Side-chain swaps in an antibody Fv against S-adenosylmethionine decarboxylase

The target is a bacterial S-adenosylmethionine decarboxylase: MTKNQTSQELILNLYNCSLEVVSSKEKIQEFVDLLCPLIEMKKYGPLRIERFGQKSLFGEGYSFLQFIETSSVTGHLIEINEPKAYINIFSCQHFNAIKAAKFTKEFFKAKRIRKKIIYR

The starting Fv, numbered sequentially along each chain: VH: QVQLVQSGAEVKKPGASVKVSCKASGYTFIIYLMHWVRQAPGQGLEWIGKIRSDGKLKHFNQKFEDRATLTVDRSTSTVYMELSSLRSEDTAVYYCAKQEGDDLLYWGQGTTVTVSS VL: DIQMTQSPSSLSASVGDRVTITCRTSGNVHNDLAWYQQKPGKAPKLLIYNADNLADAVPSRFSGSGSGTDYTLTISSLQPEDFATYYCQHSYSHRWTFGGGTKVEIK

All structures and outcomes here are computed predictions rather than measurements, so real binding may differ.

1. We start with histidine in place of heavy-chain Arg52 and phenylalanine in place of light-chain Tyr92. The arginine touches target Leu19 and forms a salt bridge with Glu79, while the tyrosine lies against target Glu26 and Gln29. Applied to this binder, the swaps yield a tighter predicted binder, which becomes the current lead. Histidine keeps the Leu19 contact and hydrogen-bonds to Glu79, so a salt bridge seems unnecessary there. Phenylalanine retains a backbone hydrogen bond to Glu26 and adds contact with target Lys25. Either swap could explain the gain.

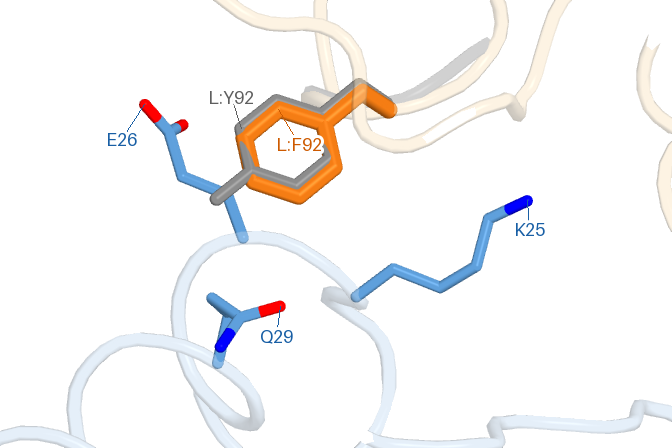
Phenylalanine in place of light-chain Tyr92 near target Lys25, Glu26 and Gln29, with the old side chain gray, the new one orange and target residues blue. Here and below, any dashes link polar atoms that lie close in one sampled model; the text follows the consensus of the predictions, so the two can differ.

2. Next come asparagine in place of heavy-chain Asp102 and tyrosine in place of light-chain Phe92. The aspartate pairs with target Lys25 and hydrogen-bonds to Tyr62, and the phenylalanine covers target Lys25, Glu26 and Gln29. If we introduce both, we see looser predicted binding. Asparagine keeps the Tyr62 bond but loses the salt bridge, and tyrosine gives up the Lys25 contact, suggesting that both weaken the hold on that lysine.

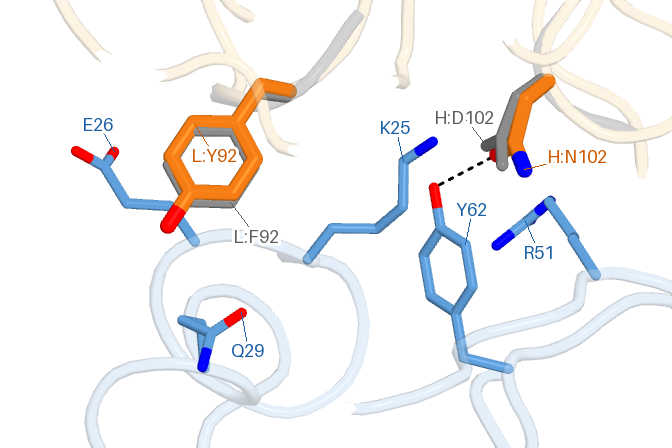
Asparagine in place of heavy-chain Asp102 and tyrosine in place of light-chain Phe92, with target Lys25, Glu26, Gln29 and Tyr62.

3. This round puts asparagine in place of light-chain His30, which touches target Gln29, and histidine in place of light-chain Ser93, which touches target Glu26. The pair is expected to leave the Fv binding far less tightly. No reliable bound arrangement emerges, so contacts cannot explain the loss.

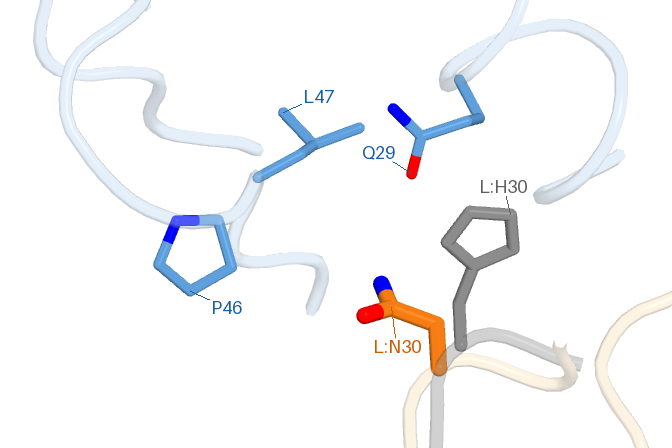
Asparagine in place of light-chain His30, with target Gln29, Pro46 and Leu47.

4. Here we have lysine in place of light-chain Ser91 and glutamate in place of light-chain Phe92. The serine hydrogen-bonds to target Lys25, and the ring rests on target Lys25, Glu26 and Gln29. Predicted binding by this variant trails the current lead by a wide margin. Its placement is uncertain, though putting lysine near Lys25 and glutamate near Glu26 could plausibly cause repulsion.

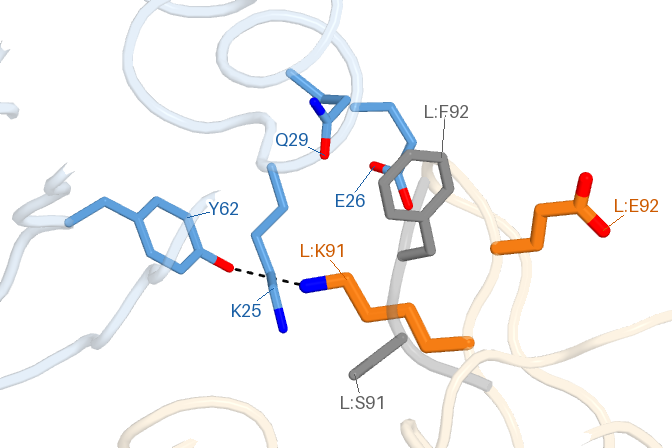
Lysine in place of light-chain Ser91 and glutamate in place of light-chain Phe92, with target Lys25, Glu26, Gln29 and Tyr62.

5. Now take serine in place of heavy-chain Phe29 and valine in place of heavy-chain Ile31. The phenylalanine lies against target Gln54 and Lys55, while the isoleucine has no consistent partner in the current lead. Engineered in together, the swaps tighten predicted binding and are carried forward. Serine hydrogen-bonds to the Gln54 backbone, valine nestles against target Gly59 and Ile80, and heavy-chain Tyr27 picks up Lys55. The smaller side chains may let this loop settle more snugly.

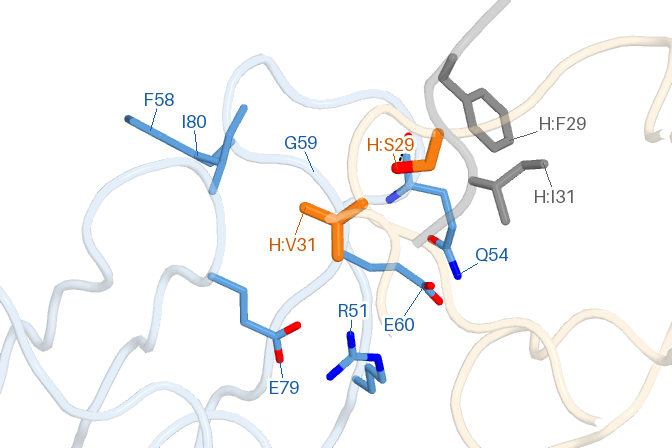
Serine in place of heavy-chain Phe29 and valine in place of heavy-chain Ile31, with the old binder overlaid on the new pose near target Gln54, Gly59 and Ile80.

6. The swaps are tyrosine in place of both heavy-chain Ser29, which bonds to the backbone of target Gln54, and heavy-chain Val31, which touches target Gly59 and Ile80. As a result, predicted affinity is neither clearly gained nor lost, and the current lead stays. The first ring touches Gln54. The second contacts Ile80 and hydrogen-bonds to target Glu79, while heavy-chain His52 loses its own Glu79 bond. Large rings apparently fit, with gains and losses roughly cancelling.

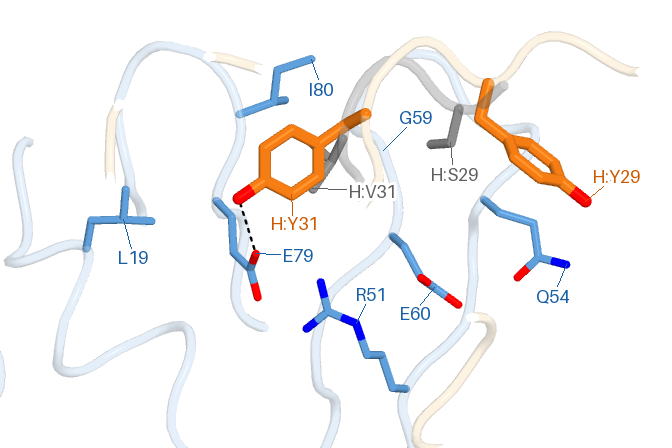
Tyrosine in place of heavy-chain Ser29 and Val31, with target Gln54, Gly59, Glu79 and Ile80.

7. Consider phenylalanine in place of heavy-chain Tyr27 and leucine in place of heavy-chain Asp102. The tyrosine touches target Lys55 and bonds to the Gln54 backbone, while the aspartate holds target Lys25 and Tyr62. Applied to the current lead, these yield a looser predicted binder. Phenylalanine finds no lasting contact, and leucine leans on target Arg51 instead. Neither side chain can hydrogen-bond, so lost polar interactions are the likely cost.

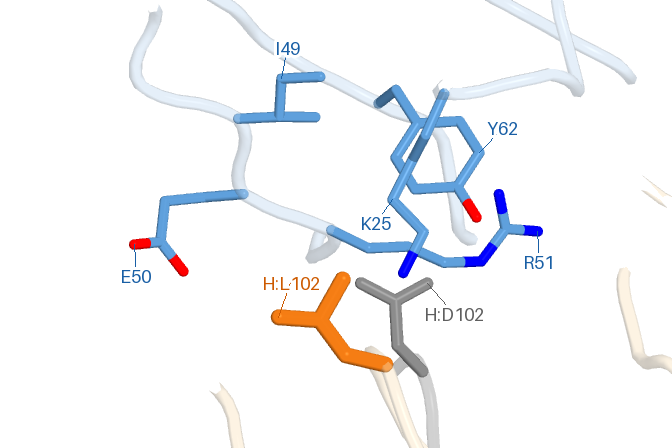
Leucine in place of heavy-chain Asp102, with target Lys25, Arg51 and Tyr62.

8. This round has lysine in place of light-chain Phe92 and asparagine in place of light-chain Ser93. Both old residues touch target Glu26, and the ring also reaches target Lys25 and Gln29. If we introduce these swaps, we see much looser modelled binding. Lysine forms a salt bridge with Glu26 and asparagine stays against it, but the ring's packing disappears, as do heavy-chain contacts with target Gln54 and Lys55. The new charge pair seems unable to repay those losses.

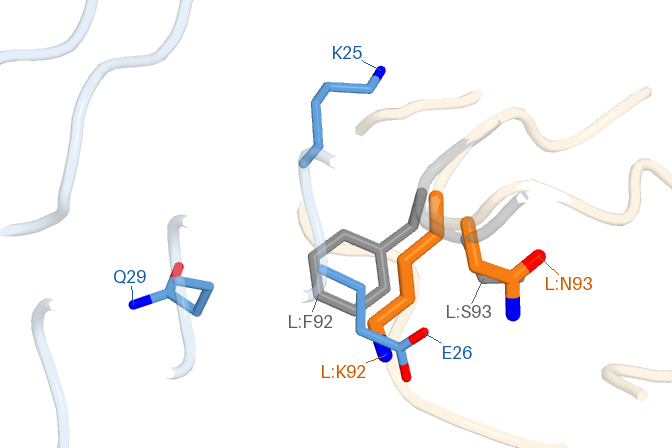
Lysine in place of light-chain Phe92 and asparagine in place of light-chain Ser93, with target Lys25, Glu26 and Gln29.

9. Next are leucine in place of light-chain His30 and glutamine in place of light-chain Phe92, both of which touch target Gln29. Going by the prediction, this leaves the Fv binding far less tightly. The complex is too uncertain to read contacts from, so blaming the loss of both rings around Gln29 is only a guess.

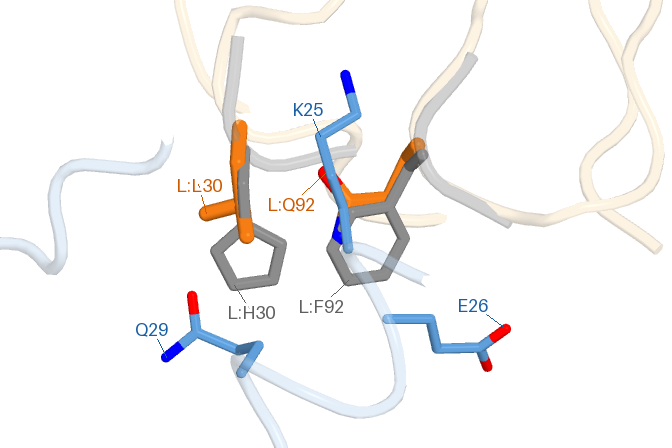
Leucine in place of light-chain His30 and glutamine in place of light-chain Phe92, with target Lys25, Glu26 and Gln29.

10. Here we put tryptophan in place of heavy-chain Val31 and aspartate in place of heavy-chain Gly101. The valine touches target Gly59 and Ile80, and the glycine backbone bonds to target Glu60. Computed binding by this variant falls far behind the current lead. Tryptophan spreads onto target Glu60 and Glu79, while aspartate bonds to target Gln54 but sits close to the negative Glu60. Repulsion is a reasonable suspect, although tryptophan's bulk may contribute.

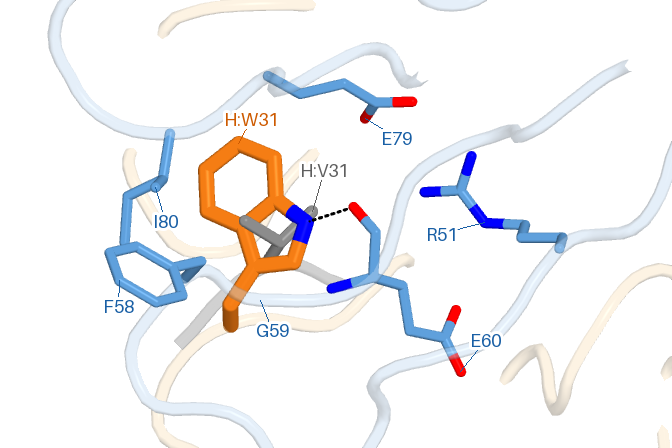
Tryptophan in place of heavy-chain Val31, with target Gly59, Glu60, Glu79 and Ile80.

11. Now comes isoleucine in place of heavy-chain Val31, beside target Gly59 and Ile80, with phenylalanine in place of heavy-chain Leu57, beside target Leu19 and Glu20. Built into the current lead, the swaps loosen predicted binding. Phenylalanine keeps leucine's partners, but isoleucine retains only Ile80, and heavy-chain Ser29 loses its bond to target Gln54. Since tyrosine was tolerated at position 31, loop seating seems a likelier explanation than size alone.

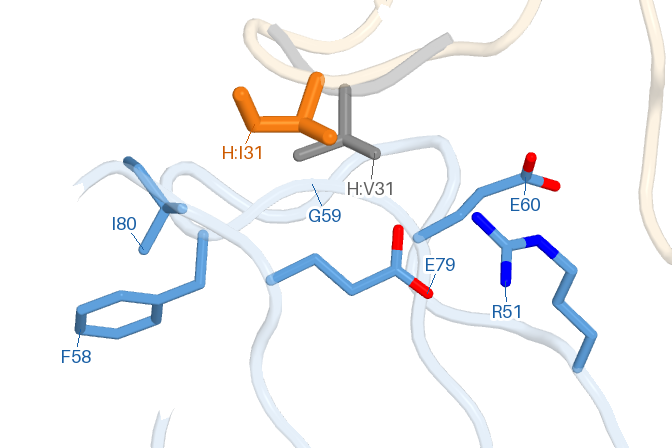
Isoleucine in place of heavy-chain Val31, with target Phe58, Gly59 and Ile80.

12. The swaps are asparagine in place of heavy-chain Tyr27, which engages target Gln54 and Lys55, and tyrosine in place of heavy-chain Gln99, which only grazes target Arg51, Glu60 and Tyr62. As a result, much predicted affinity is lost. There is no dependable picture of the complex, so the cause remains open.

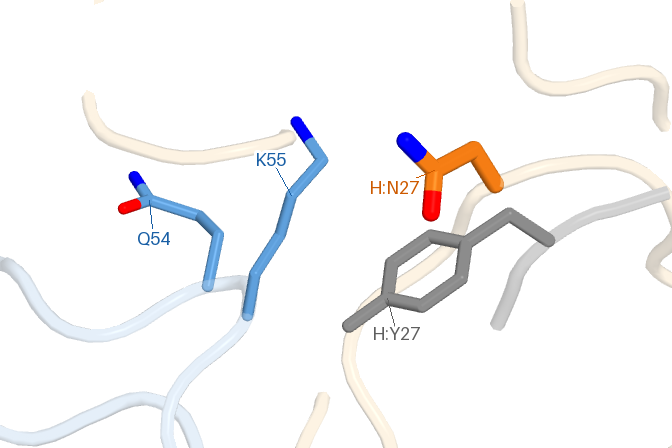
Asparagine in place of heavy-chain Tyr27, with target Gln54 and Lys55.

13. Take glutamate in place of heavy-chain Tyr27 and aspartate in place of heavy-chain Ile30. The tyrosine meets target Gln54 and Lys55, and the isoleucine rests on target Ile80. Applied together, these yield a binder predicted to be about equivalent to the current lead, and they are not kept. Glutamate forms a salt bridge with Lys55, aspartate hardly reaches Ile80, and heavy-chain Ser29 lets go of Gln54. The charge pair may offset the lost contacts.

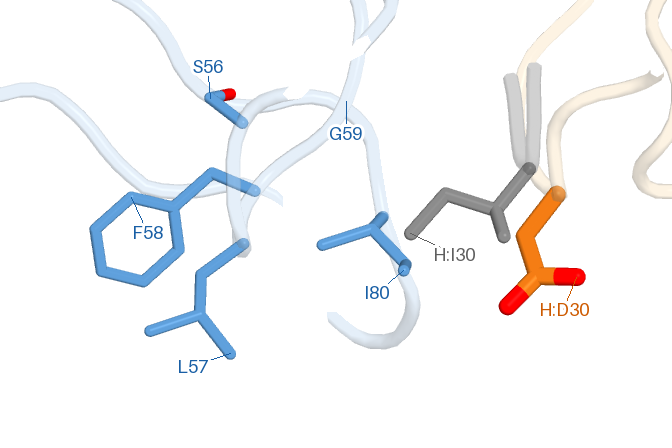
Aspartate in place of heavy-chain Ile30, with target Leu57, Phe58 and Ile80.

14. This round puts lysine in place of heavy-chain Gly101, whose backbone bonds to target Glu60, and threonine in place of light-chain Ser93, which touches target Glu26. If we introduce both, we see tighter predicted binding, and this becomes the current lead. Lysine keeps the backbone bond and lies along target Gln54, threonine stays on Glu26, and light-chain Ser91 adds a backbone bond to target Lys25. Positive charge near Glu60 may help, consistent with the aspartate result in round 10, but no salt bridge appears and neither swap is tested alone.

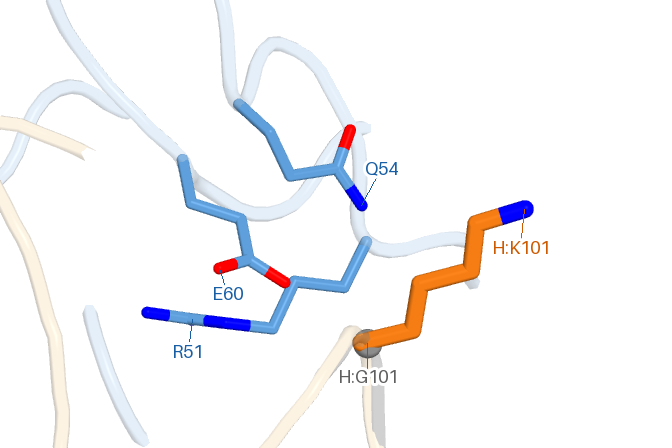
Lysine in place of heavy-chain Gly101, with target Arg51, Gln54 and Glu60.

15. Next are phenylalanine in place of heavy-chain Leu33, which just brushes target Arg51, and arginine in place of light-chain Asn53, which has no regular target partner. These are expected to leave the Fv binding about as tightly, so the current lead stands. Phenylalanine reaches target Ser23 and heavy-chain Lys101 gains contact with Arg51, while the new arginine remains unengaged. The added contacts seem to count for little.

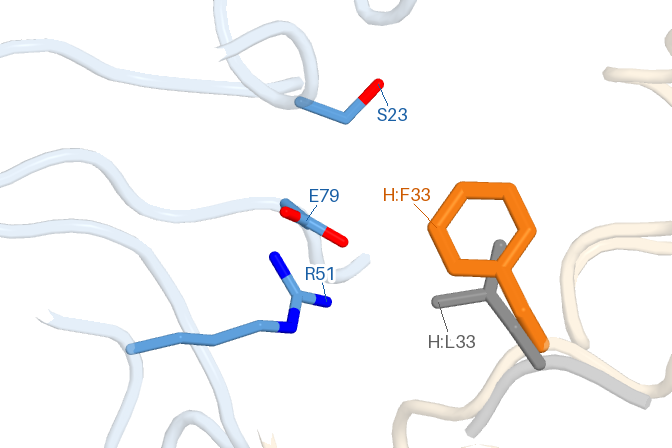
Phenylalanine in place of heavy-chain Leu33, with target Ser23, Arg51 and Glu79.

16. Here we have asparagine in place of light-chain Thr93 and glutamate in place of light-chain His94. The threonine touches target Glu26, while the histidine bonds to the backbone of target Glu20 and rests on Ser23 and Ser24. Predicted binding by this variant trails the current lead badly. Asparagine stays on Glu26 and glutamate bonds to Ser24, but heavy-chain His59 loses its Glu20 bond and light-chain Phe92 slips off target Lys25. Another acid near Glu20 may unsettle this patch, though asparagine also features in the large loss of round 8.

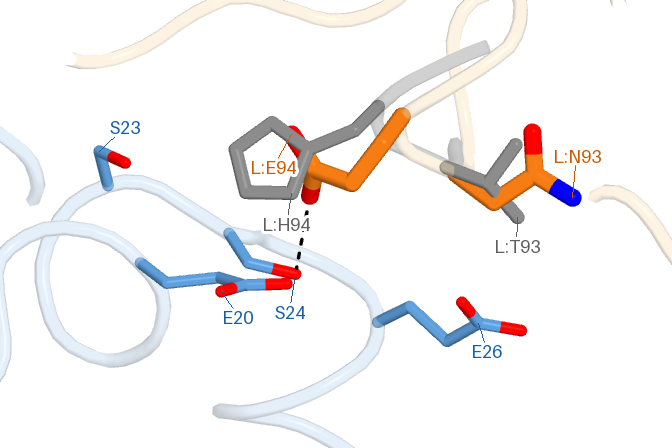
Asparagine in place of light-chain Thr93 and glutamate in place of light-chain His94, with target Glu20, Ser23, Ser24 and Glu26.

The best design overall combines the swaps from rounds 1, 5 and 14. Its interface is confidently modelled, and it is predicted to bind far more tightly than the starting Fv.

Its sequence is: VH: QVQLVQSGAEVKKPGASVKVSCKASGYTSIVYLMHWVRQAPGQGLEWIGKIHSDGKLKHFNQKFEDRATLTVDRSTSTVYMELSSLRSEDTAVYYCAKQEKDDLLYWGQGTTVTVSS VL: DIQMTQSPSSLSASVGDRVTITCRTSGNVHNDLAWYQQKPGKAPKLLIYNADNLADAVPSRFSGSGSGTDYTLTISSLQPEDFATYYCQHSFTHRWTFGGGTKVEIK

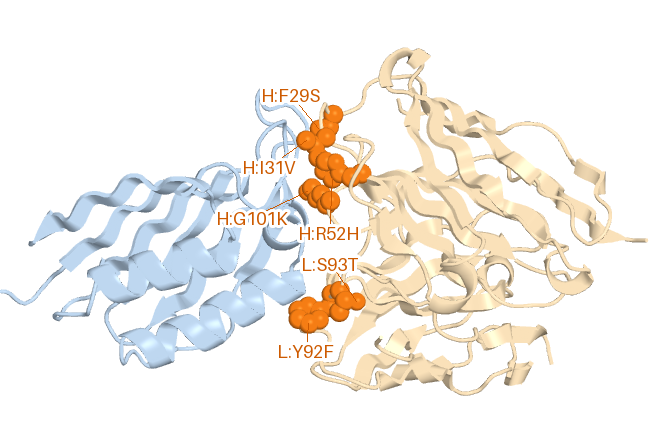
The whole final complex, with the target pale blue, the binder pale orange and side chains that differ from the start as orange spheres.

Because every round pairs two swaps, preferences at single positions are inferences. The predictions favor surrounding target Lys25 with acids at heavy-chain 102 and light-chain 32, plus a hydrogen bond from light-chain Ser91. Alongside, target Glu26 and Gln29 are best met by light-chain Phe92, His30 and a small hydroxyl side chain at 93. Light-chain His94 and heavy-chain His59 bond to target Glu20, while heavy-chain His52 and Leu57 cover target Leu19.

Elsewhere on the heavy chain, the predictions favor compact Ser29 and Val31 against target Gln54, Gly59 and Ile80, though a pair of tyrosines is tolerated. Heavy-chain 27 appears to need a side chain that engages target Lys55, as tyrosine or glutamate does, and lysine suits heavy-chain 101 near target Glu60.

They argue against neutralizing heavy-chain Asp102, removing the rings at light-chain 30 and 92, putting asparagine or histidine at light-chain 93, and adding like charges beside target Lys25, Glu20, Glu26 or Glu60. A new salt bridge is no guarantee of better predicted binding when existing packing is lost with it.